Target, an IS3/IS911 family transposase from Betaproteobacteria (possibly a single domain): MMNNKPTSGRRQRRVHSPEFKAKVALAALREDKTLAELSQQYALHPTQITEWKRQLLEYAADGCMTSS

Starting antibody Fv: VH: QVQLKQSGPGLVQPSQSLSITCTVSGFDLSLYIIHWVRQSPGKGLEWLGLIFIIGTTHYSPAFISRLSISEDNSKSQVFFKMNSLQADDTAIYFCARTPPFSPNRAMIYWGQGTSVTVSS VL: DIVMTQSQKFMSTTVGDRVSITCKASQNINNYLAWYQQKPGQSPKLLIYSASNRHTGVPDRFTGSGSGTDFTLTISNMQSEDLADYFCQQQYRRSLWTFGGGTKLEIK

Structure prediction before any mutation:
């Protein structure tokens, strides 16, 4: 019986620069395109796009705090 | 190739306003955060505030009543304005860049500084 | 506000020495601490981020250590070009940042 060799579906480099993440998150904030359109345009899963949007909004909110 | 170049006055009269322009090159200003920091012999380095990519600003509580930061992304410029200057506002004023998503939150790229003297 | 304290404002040293500069935070900041070097007439330059990570191009004689509230920048084999002011900065939040008062290294 032949053992299946595990294959990572993500073995290709998927390192995203801070600039690329910011660009995608900003595009999601502008809402000029749907999440599906952005997913197709950037070759990203929709959940990754919504997560980067959430992170950008969290950063903006943290910057609004004047005291803890 | 990343550069932040600062302009603005070197001498300001008491109670007047200070305006400094930070002109950036080598990166897309709309994707980064610009901070303002000043340095004086008596108080050292003080973080003053920032402008974020959607025009959101955050100011140090000590300066919020008299500080305004704005930008023009089409000109790659960030504008710093502080009102009601007094003698203890004499300092070197810096702009500095940070990215929003990097694990390195530190300020790597700084402007050259604008030396501001408030005199009577 | 998170207060950053560098208790020694001046330190006298000689070339070849090992120098340790301390920085204390008024509350836990995990590892969100940077160290900067500043020479007269220049903008601050990043040395260390995330408490212990050396920025690209920084000589390996510079070492950052600590976490929580107590942090140290160590310069082994001190060189004359290392004479400068050294500042710590907390980055625990993404804004409302505060700096230590600085430590000036001088040749004895």
């Amino acid at each position: 019986m032949m053992n299946n060799k595990p294959t990572s579906g993500r073995r290709q480099r998927r390192v995203h620069s801070p600039e690329f993440k910011a660009k995608v998150a900003l595009a999601a904030l502008r809402e000029d395109k749907t999440l599906a359109e952005l997913s197709q345009q950037y070759a990203l899963h929709p959940t990754q796009i919504t997560e980067w949007k959430r992170q950008l909004l969290e950063y903006a909110a943290d910057g609004c705090m004047t005291s803890s | 190739q990343v550069q932040l170049k600062q302009s603005g006055p070197g001498l300001v009269q008491p109670s007047q306003s200070l305006s400094i322009t930070c002109t950036v090159s080598g990166f897309d200003l709309s994707l980064y955060i610009i901070h303002w920091v000043r340095q004086s012999p008596g108080k050292g380095l003080e973080w003053l505030g920032l402008i974020f990519i959607i025009g959101t600003t955050h100011y140090s509580p000590a300066f919020i009543s008299r500080l305004s930061i704005s930008e023009d992304n089409s000109k790659s410029q960030v504008f710093f304005k502080m009102n009601s200057l007094q003698a203890d506002d004499t300092a070197i004023y810096f702009c500095a860049r940070t990215p929003p998503f990097s694990p390195n939150r530190a300020m790597i790229y700084w402007g050259q500084g604008t030396s501001v003297t408030v005199s009577s | 506000d998170i207060v950053m304290t560098q208790s020694q404002k001046f330190m006298s040293t000689t070339v070849g020495d090992r120098v340790s500069i301390t920085c204390k935070a008024s509350q836990n900041i995990n590892n969100y601490l940077a160290w900067y070097q500043q020479k007269p007439g220049q903008s601050p330059k990043l040395l260390i981020y995330s408490a212990s990570n050396r920025h690209t191009g920084v000589p390996d004689r510079f070492t950052g250590s600590g976490s929580g509230t107590d942090f140290t920048l160590t310069i082994s084999n001190m060189q004359s070009e290392d004479l400068a002011d050294y500042f710590c900065q907390q980055q625990y939040r993404r804004s409302l940042w505060t700096f230590g008062g600085g430590t000036k290294l001088e040749i004895k």

The site is a largely helical surface where target Ala22, Leu26, Trp52, Leu56 and Tyr59 form a hydrophobic patch, with Glu19, Lys21 and Lys23 nearby and a loop following the helices. The binder's heavy chain (HC) covers the patch, while its light chain (LC) reaches target Thr66. Numbering is sequential within each chain. All structures, and the effects judged from their interfaces, are computational predictions rather than measurements.

## Design 1: HC F52Y

HC F52Y, in CDR-H2, weakens the modelled interaction. Tyrosine keeps the phenylalanine's contacts with target Leu56, Tyr59 and Ala60, but HC Ile33 loses target Tyr59 as new contacts form elsewhere. The added hydroxyl may suit this hydrophobic spot poorly.

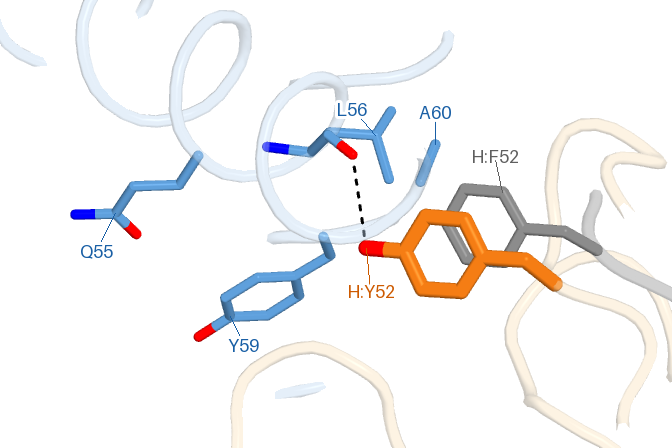
HC F52Y, with the old side chain in gray, the new in orange, and target Leu56, Tyr59 and Ala60 in blue. These views use one predicted model apiece and draw its polar contacts as dashes; the text follows the consensus of the predictions, so the two can differ.

## Design 2: LC R94T

LC R94T, in CDR-L3, leaves the modelled interaction about the same. Arginine has no stable target contact, and threonine only grazes target Asp62, Gly63 and Cys64, while HC Pro100 loses its packing against target Tyr59. The parent is retained.

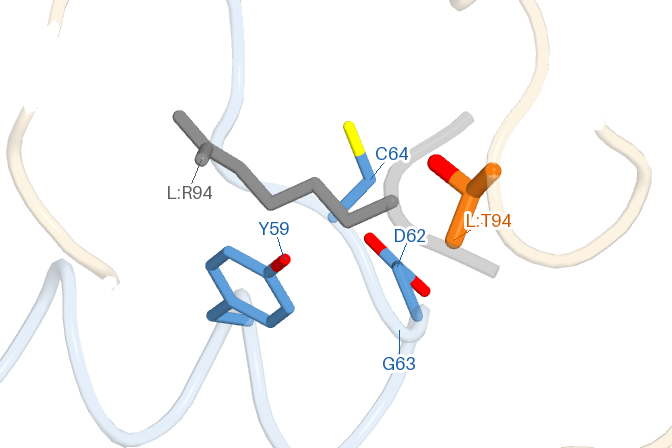
LC R94T with target Tyr59, Asp62, Gly63 and Cys64.

## Design 3: LC R94V

With LC R94V, the modelled interaction is essentially unchanged. Valine rests against target Tyr59 and Cys64, but HC Pro100 again loses target Tyr59. The gain and loss may cancel, and the mutation is not kept.

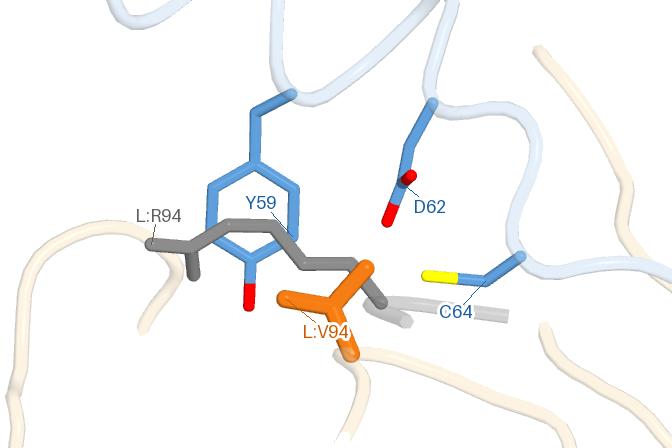
LC R94V with target Tyr59, Asp62 and Cys64.

## Design 4: HC Y32R/LC L96G

HC Y32R/LC L96G makes the modelled interaction much weaker. In the parent, HC Tyr32 of CDR-H1 lies against target Glu19, and LC Leu96 against target Thr66. Arginine could in principle pair with glutamate, whereas glycine removes a packing side chain. The variant cannot be placed reliably, and the two effects are not separable.

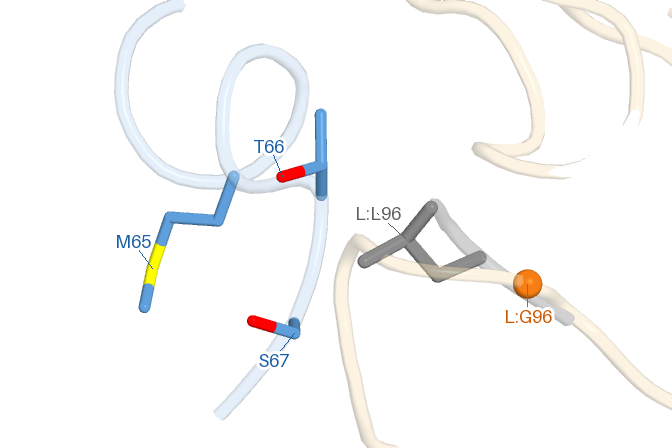
LC L96G overlaid on the parent's pose, with target Met65, Thr66 and Ser67.

## Design 5: HC F101Q

The modelled interaction weakens sharply with HC F101Q, in CDR-H3. The parent's phenylalanine sits among target Pro18, Lys21, Ala22, Ala25, Trp52, Gln55 and Leu56, bridging two helical stretches. The variant's geometry is uncertain, but a flexible polar amide probably cannot replace the ring's broad nonpolar surface.

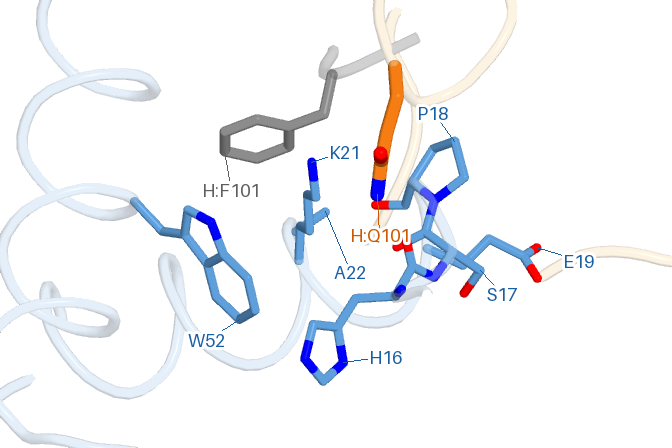
HC F101Q overlaid on the parent's pose, with target Pro18, Lys21, Ala22 and Trp52.

## Design 6: HC Y32N

HC Y32N gives a weaker modelled interaction. Asparagine may be too small to cover target Glu19 as the tyrosine ring does, although no dependable structure emerges to confirm this.

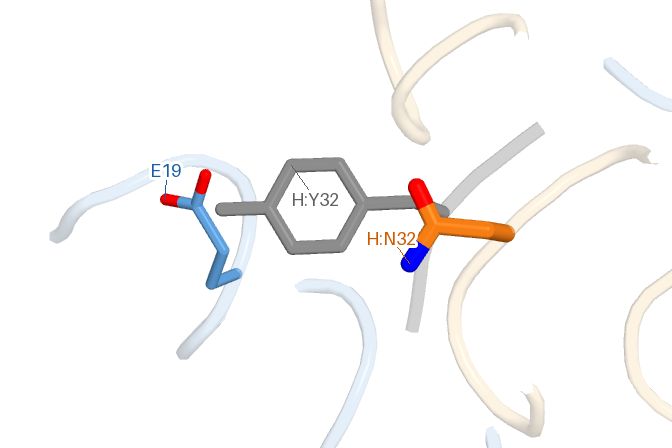
HC Y32N with target Glu19.

## Design 7: HC T56Y

With HC T56Y, in CDR-H2, the modelled interaction gets weaker. Threonine only brushes target Ala60, and the tyrosine's contacts are unresolved. A bulky ring may be hard to accommodate at this edge of the site.

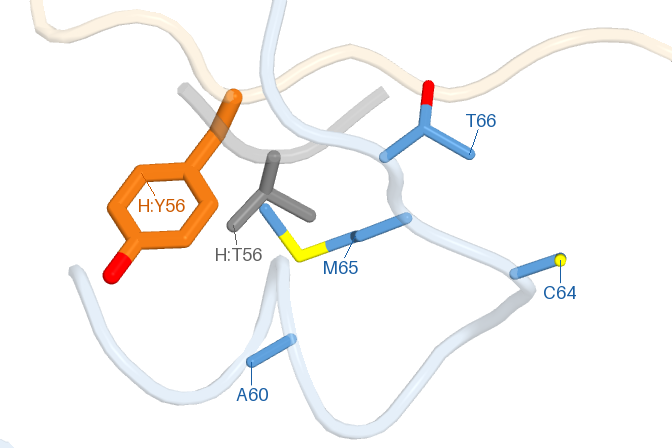
HC T56Y with target Ala60, Cys64, Met65 and Thr66.

## Design 8: HC T98V/LC R94M

HC T98V/LC R94M has no clear effect on the modelled interaction. HC position 98, in CDR-H3, gives up a marginal contact with target Tyr59, while LC Met94 settles against that ring and LC Arg93 gains target Cys64. The added packing brings no net benefit, so the parent stands.

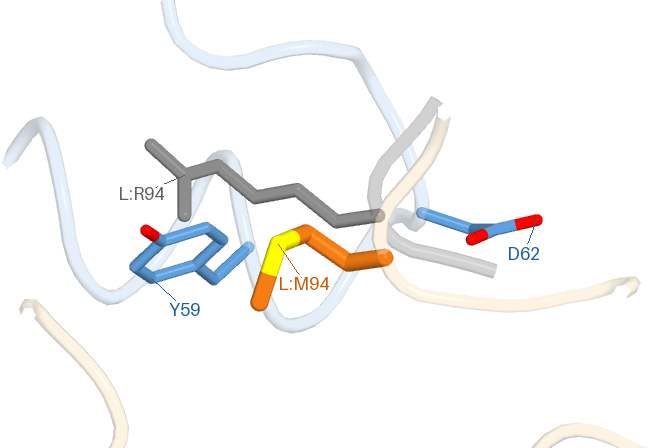
LC R94M with target Tyr59 and Asp62.

## Design 9: HC F101W/LC L96T

HC F101W/LC L96T weakens the modelled interaction. Tryptophan may be too large for the phenylalanine's place between the target helices, and threonine offers target Thr66 less nonpolar surface than leucine. The binding geometry is uncertain, and either mutation could be responsible.

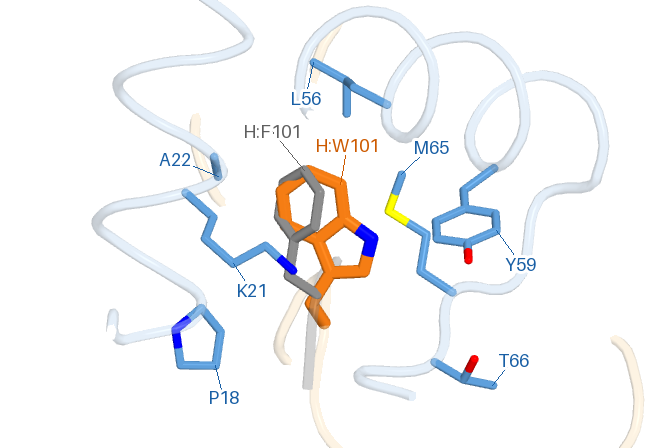
HC F101W with target Pro18, Lys21, Ala22, Leu56 and Tyr59.

## Design 10: HC P103D/LC S95T

The modelled interaction is weaker with HC P103D/LC S95T. HC Pro103 has no persistent target contact, and LC Ser95 only skims target Gly63 and Met65. Losing proline might loosen CDR-H3, but the variant has no reliable model and the parent's contacts do not explain the result.

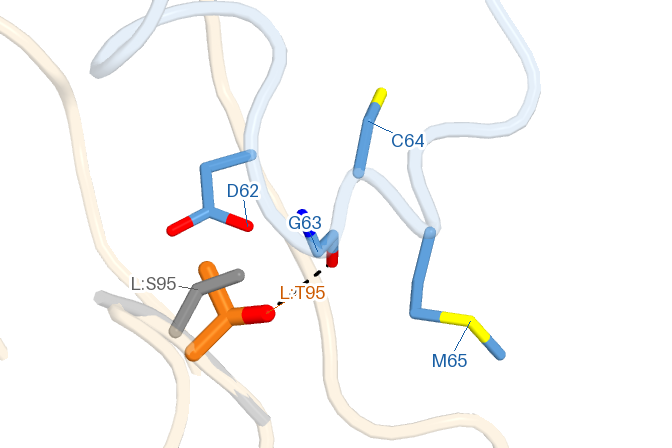
LC S95T with target Asp62, Gly63, Cys64 and Met65.

## Design 11: HC T56W/F101W

HC T56W/F101W yields a weaker modelled interaction. It enlarges both the side chain near target Ala60 and the ring between the helices, leaving the binder's placement unclear. Crowding would fit Designs 7 and 9, but neither tryptophan is tested alone.

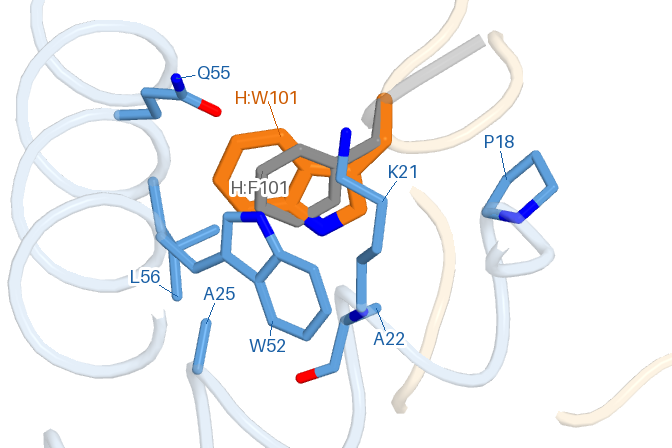
HC F101W with target Pro18, Ala22, Ala25, Trp52 and Leu56.

## Design 12: HC S102I

After HC S102I, in CDR-H3, the modelled interaction gets weaker. Serine lies against target Pro18, and the isoleucine's contacts cannot be established. A branched hydrophobic side chain may fit poorly next to HC Phe101.

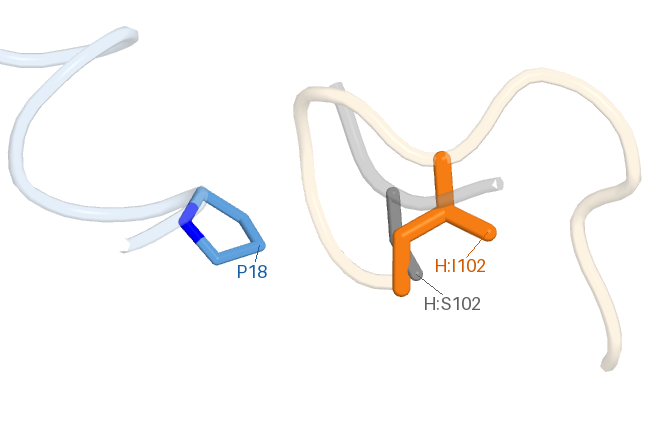
HC S102I overlaid on the parent's pose, with target Pro18.

## Design 13: HC F52E

HC F52E greatly weakens the modelled interaction. It replaces the ring facing target Leu56, Tyr59 and Ala60 with a carboxylate. No trustworthy pose results, but lost aromatic packing and the cost of burying a charge are likely causes. Together with F52Y, this suggests a preference for a wholly nonpolar side chain.

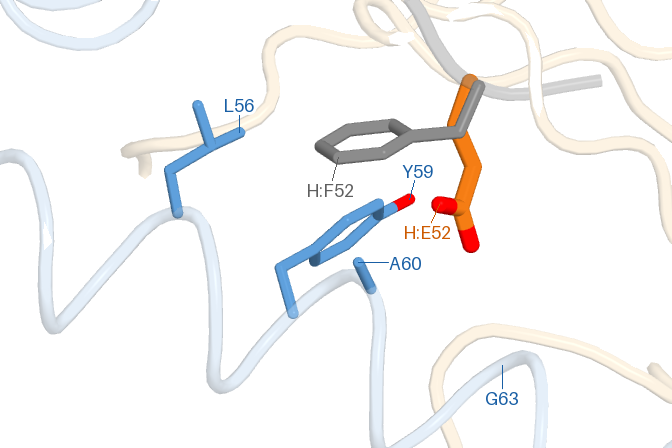
HC F52E with target Leu56, Tyr59, Ala60 and Gly63.

## Design 14: HC Y32I

HC Y32I makes the modelled interaction weaker. The new contacts are uncertain, but neither polar asparagine nor aliphatic isoleucine substitutes for tyrosine, suggesting that its reach or flat ring matters at target Glu19.

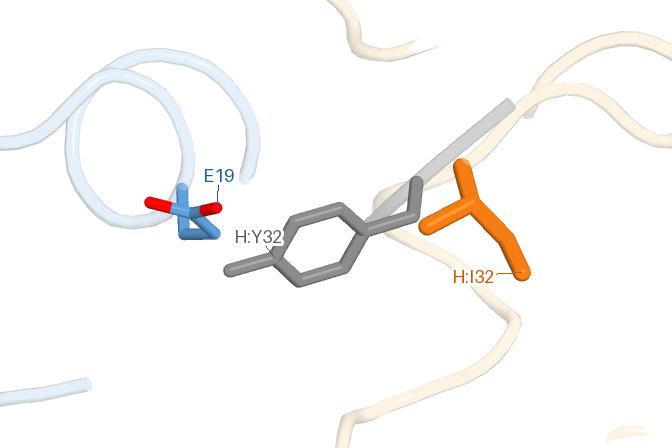
HC Y32I with target Glu19.

## Design 15: HC I54T

HC I54T, in CDR-H2, makes the modelled interaction stronger. Isoleucine only grazes target Leu26 and Leu29, whereas threonine packs against target Leu56, joining HC Phe52 and Ile53. The smaller, hydroxyl-bearing side chain may let the loop seat better. This design becomes the parent.

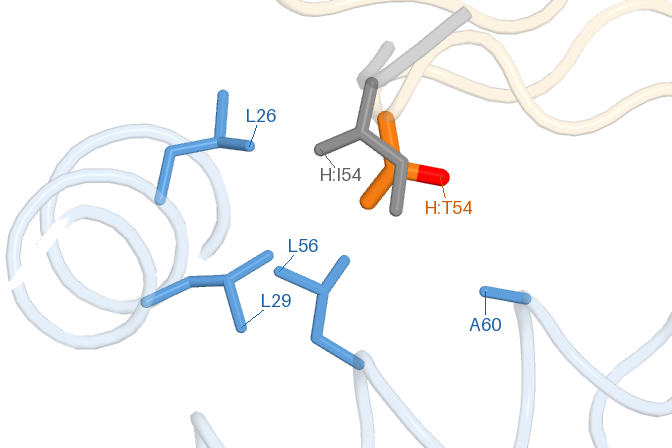
HC I54T with target Leu26, Leu29, Leu56 and Ala60.

## Design 16: HC S102D/LC Q91D

With HC S102D/LC Q91D, the modelled interaction gets stronger. HC Ser102 touches target Pro18 only lightly in the current parent, and aspartate packs against it. HC Pro99 also gains target Pro18, and LC Arg94 gains target Tyr59. LC position 91, in CDR-L3, has no stable target contact before or after, so any contribution is probably indirect. Neither mutation can be credited alone, and both are carried forward.

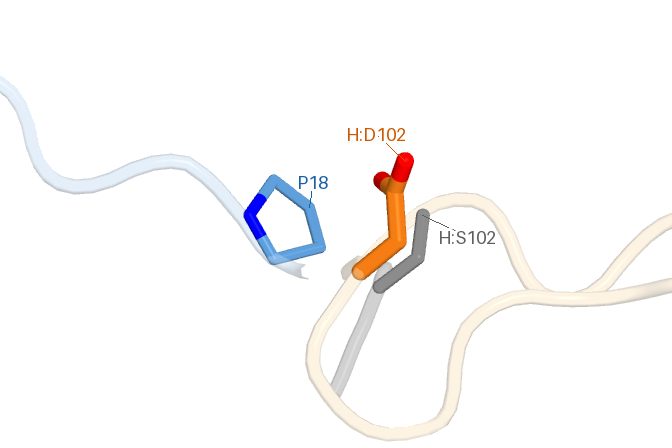
HC S102D with target Pro18.

## Design 17: HC T54V

HC T54V makes the modelled interaction much weaker. Valine loses target Leu56 and, like the original isoleucine, only brushes target Leu26 and Leu29. A contact gained between HC Pro100 and target Tyr59 does not compensate. Because valine and threonine are similar in shape, the hydroxyl rather than size alone probably explains threonine's advantage, although no hydrogen bond to the target is seen. HC Thr54 stays.

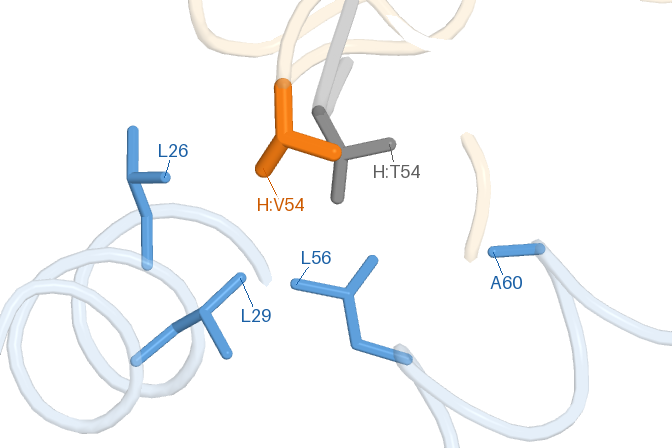
HC T54V with target Leu26, Leu29, Leu56 and Ala60.

## Design 18: HC P100V

HC P100V, in CDR-H3, strengthens the modelled interaction. Light contacts with target Ala22 and Tyr59 give way to light contacts with target Leu56 and Tyr59, and HC Pro99 loses target Pro18. These changes do not explain the gain, though removing proline's backbone constraint may help neighbouring HC Phe101 settle. The mutation is kept.

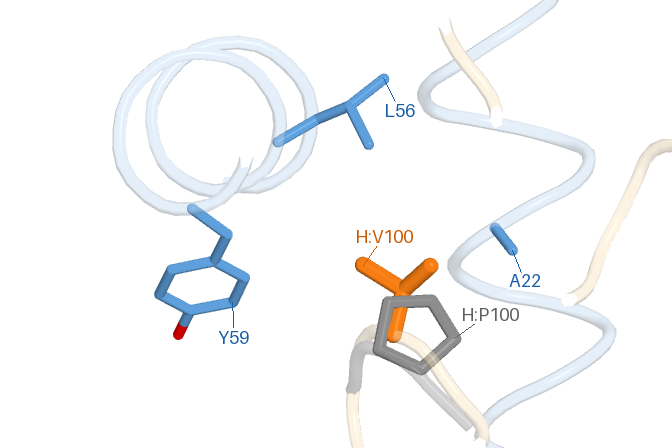
HC P100V with target Ala22, Leu56 and Tyr59.

## Final design and site preferences

Design 18 is the best overall. It carries HC I54T/P100V/S102D and LC Q91D, and its modelled interaction is much stronger than that of the starting Fv.

Final sequence: VH: QVQLKQSGPGLVQPSQSLSITCTVSGFDLSLYIIHWVRQSPGKGLEWLGLIFITGTTHYSPAFISRLSISEDNSKSQVFFKMNSLQADDTAIYFCARTPVFDPNRAMIYWGQGTSVTVSS VL: DIVMTQSQKFMSTTVGDRVSITCKASQNINNYLAWYQQKPGQSPKLLIYSASNRHTGVPDRFTGSGSGTDFTLTISNMQSEDLADYFCQQDYRRSLWTFGGGTKLEIK

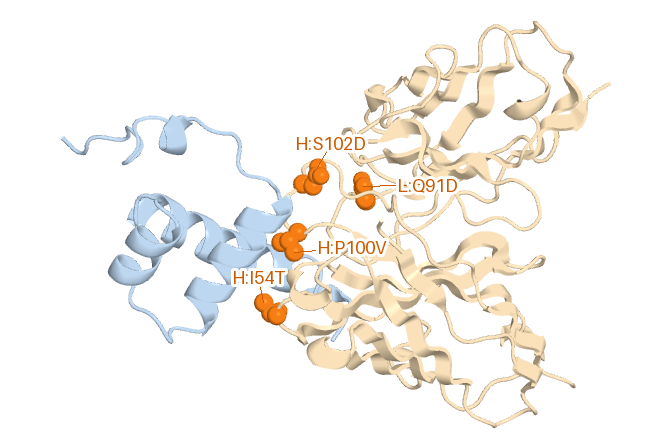
The final complex, with the target in pale blue, the binder in pale orange and the mutated side chains as orange spheres.

The final interface is predicted with confidence. HC Phe101 spans the helical patch from target Pro18 and Ala22 to Trp52, Leu56 and Tyr59, while HC Phe52, Ile53 and Thr54 converge on target Leu56. HC Leu31 and Tyr32 cover target Glu19, and HC His58 hydrogen-bonds to the backbone of target Ala60. CDR-L3 now engages target Asp62 through packing by LC Arg93, a salt bridge from LC Arg94 and hydrogen bonds from LC Arg94 and Ser95.

The predictions favor phenylalanine at HC 52 and 101, tyrosine at HC 32, a small hydroxyl-bearing threonine at HC 54, and valine over proline at HC 100. Aspartate at HC 102 is favored together with LC Asp91. They disfavor added polarity or charge at the two phenylalanines, smaller nonaromatic residues at HC 32, branched hydrophobic residues at HC 54 and 102, and large rings at HC 56. Tryptophan at HC 101 is doubtful, though tested only in pairs, and nonpolar packing from LC 94 offers no predicted gain in the starting background.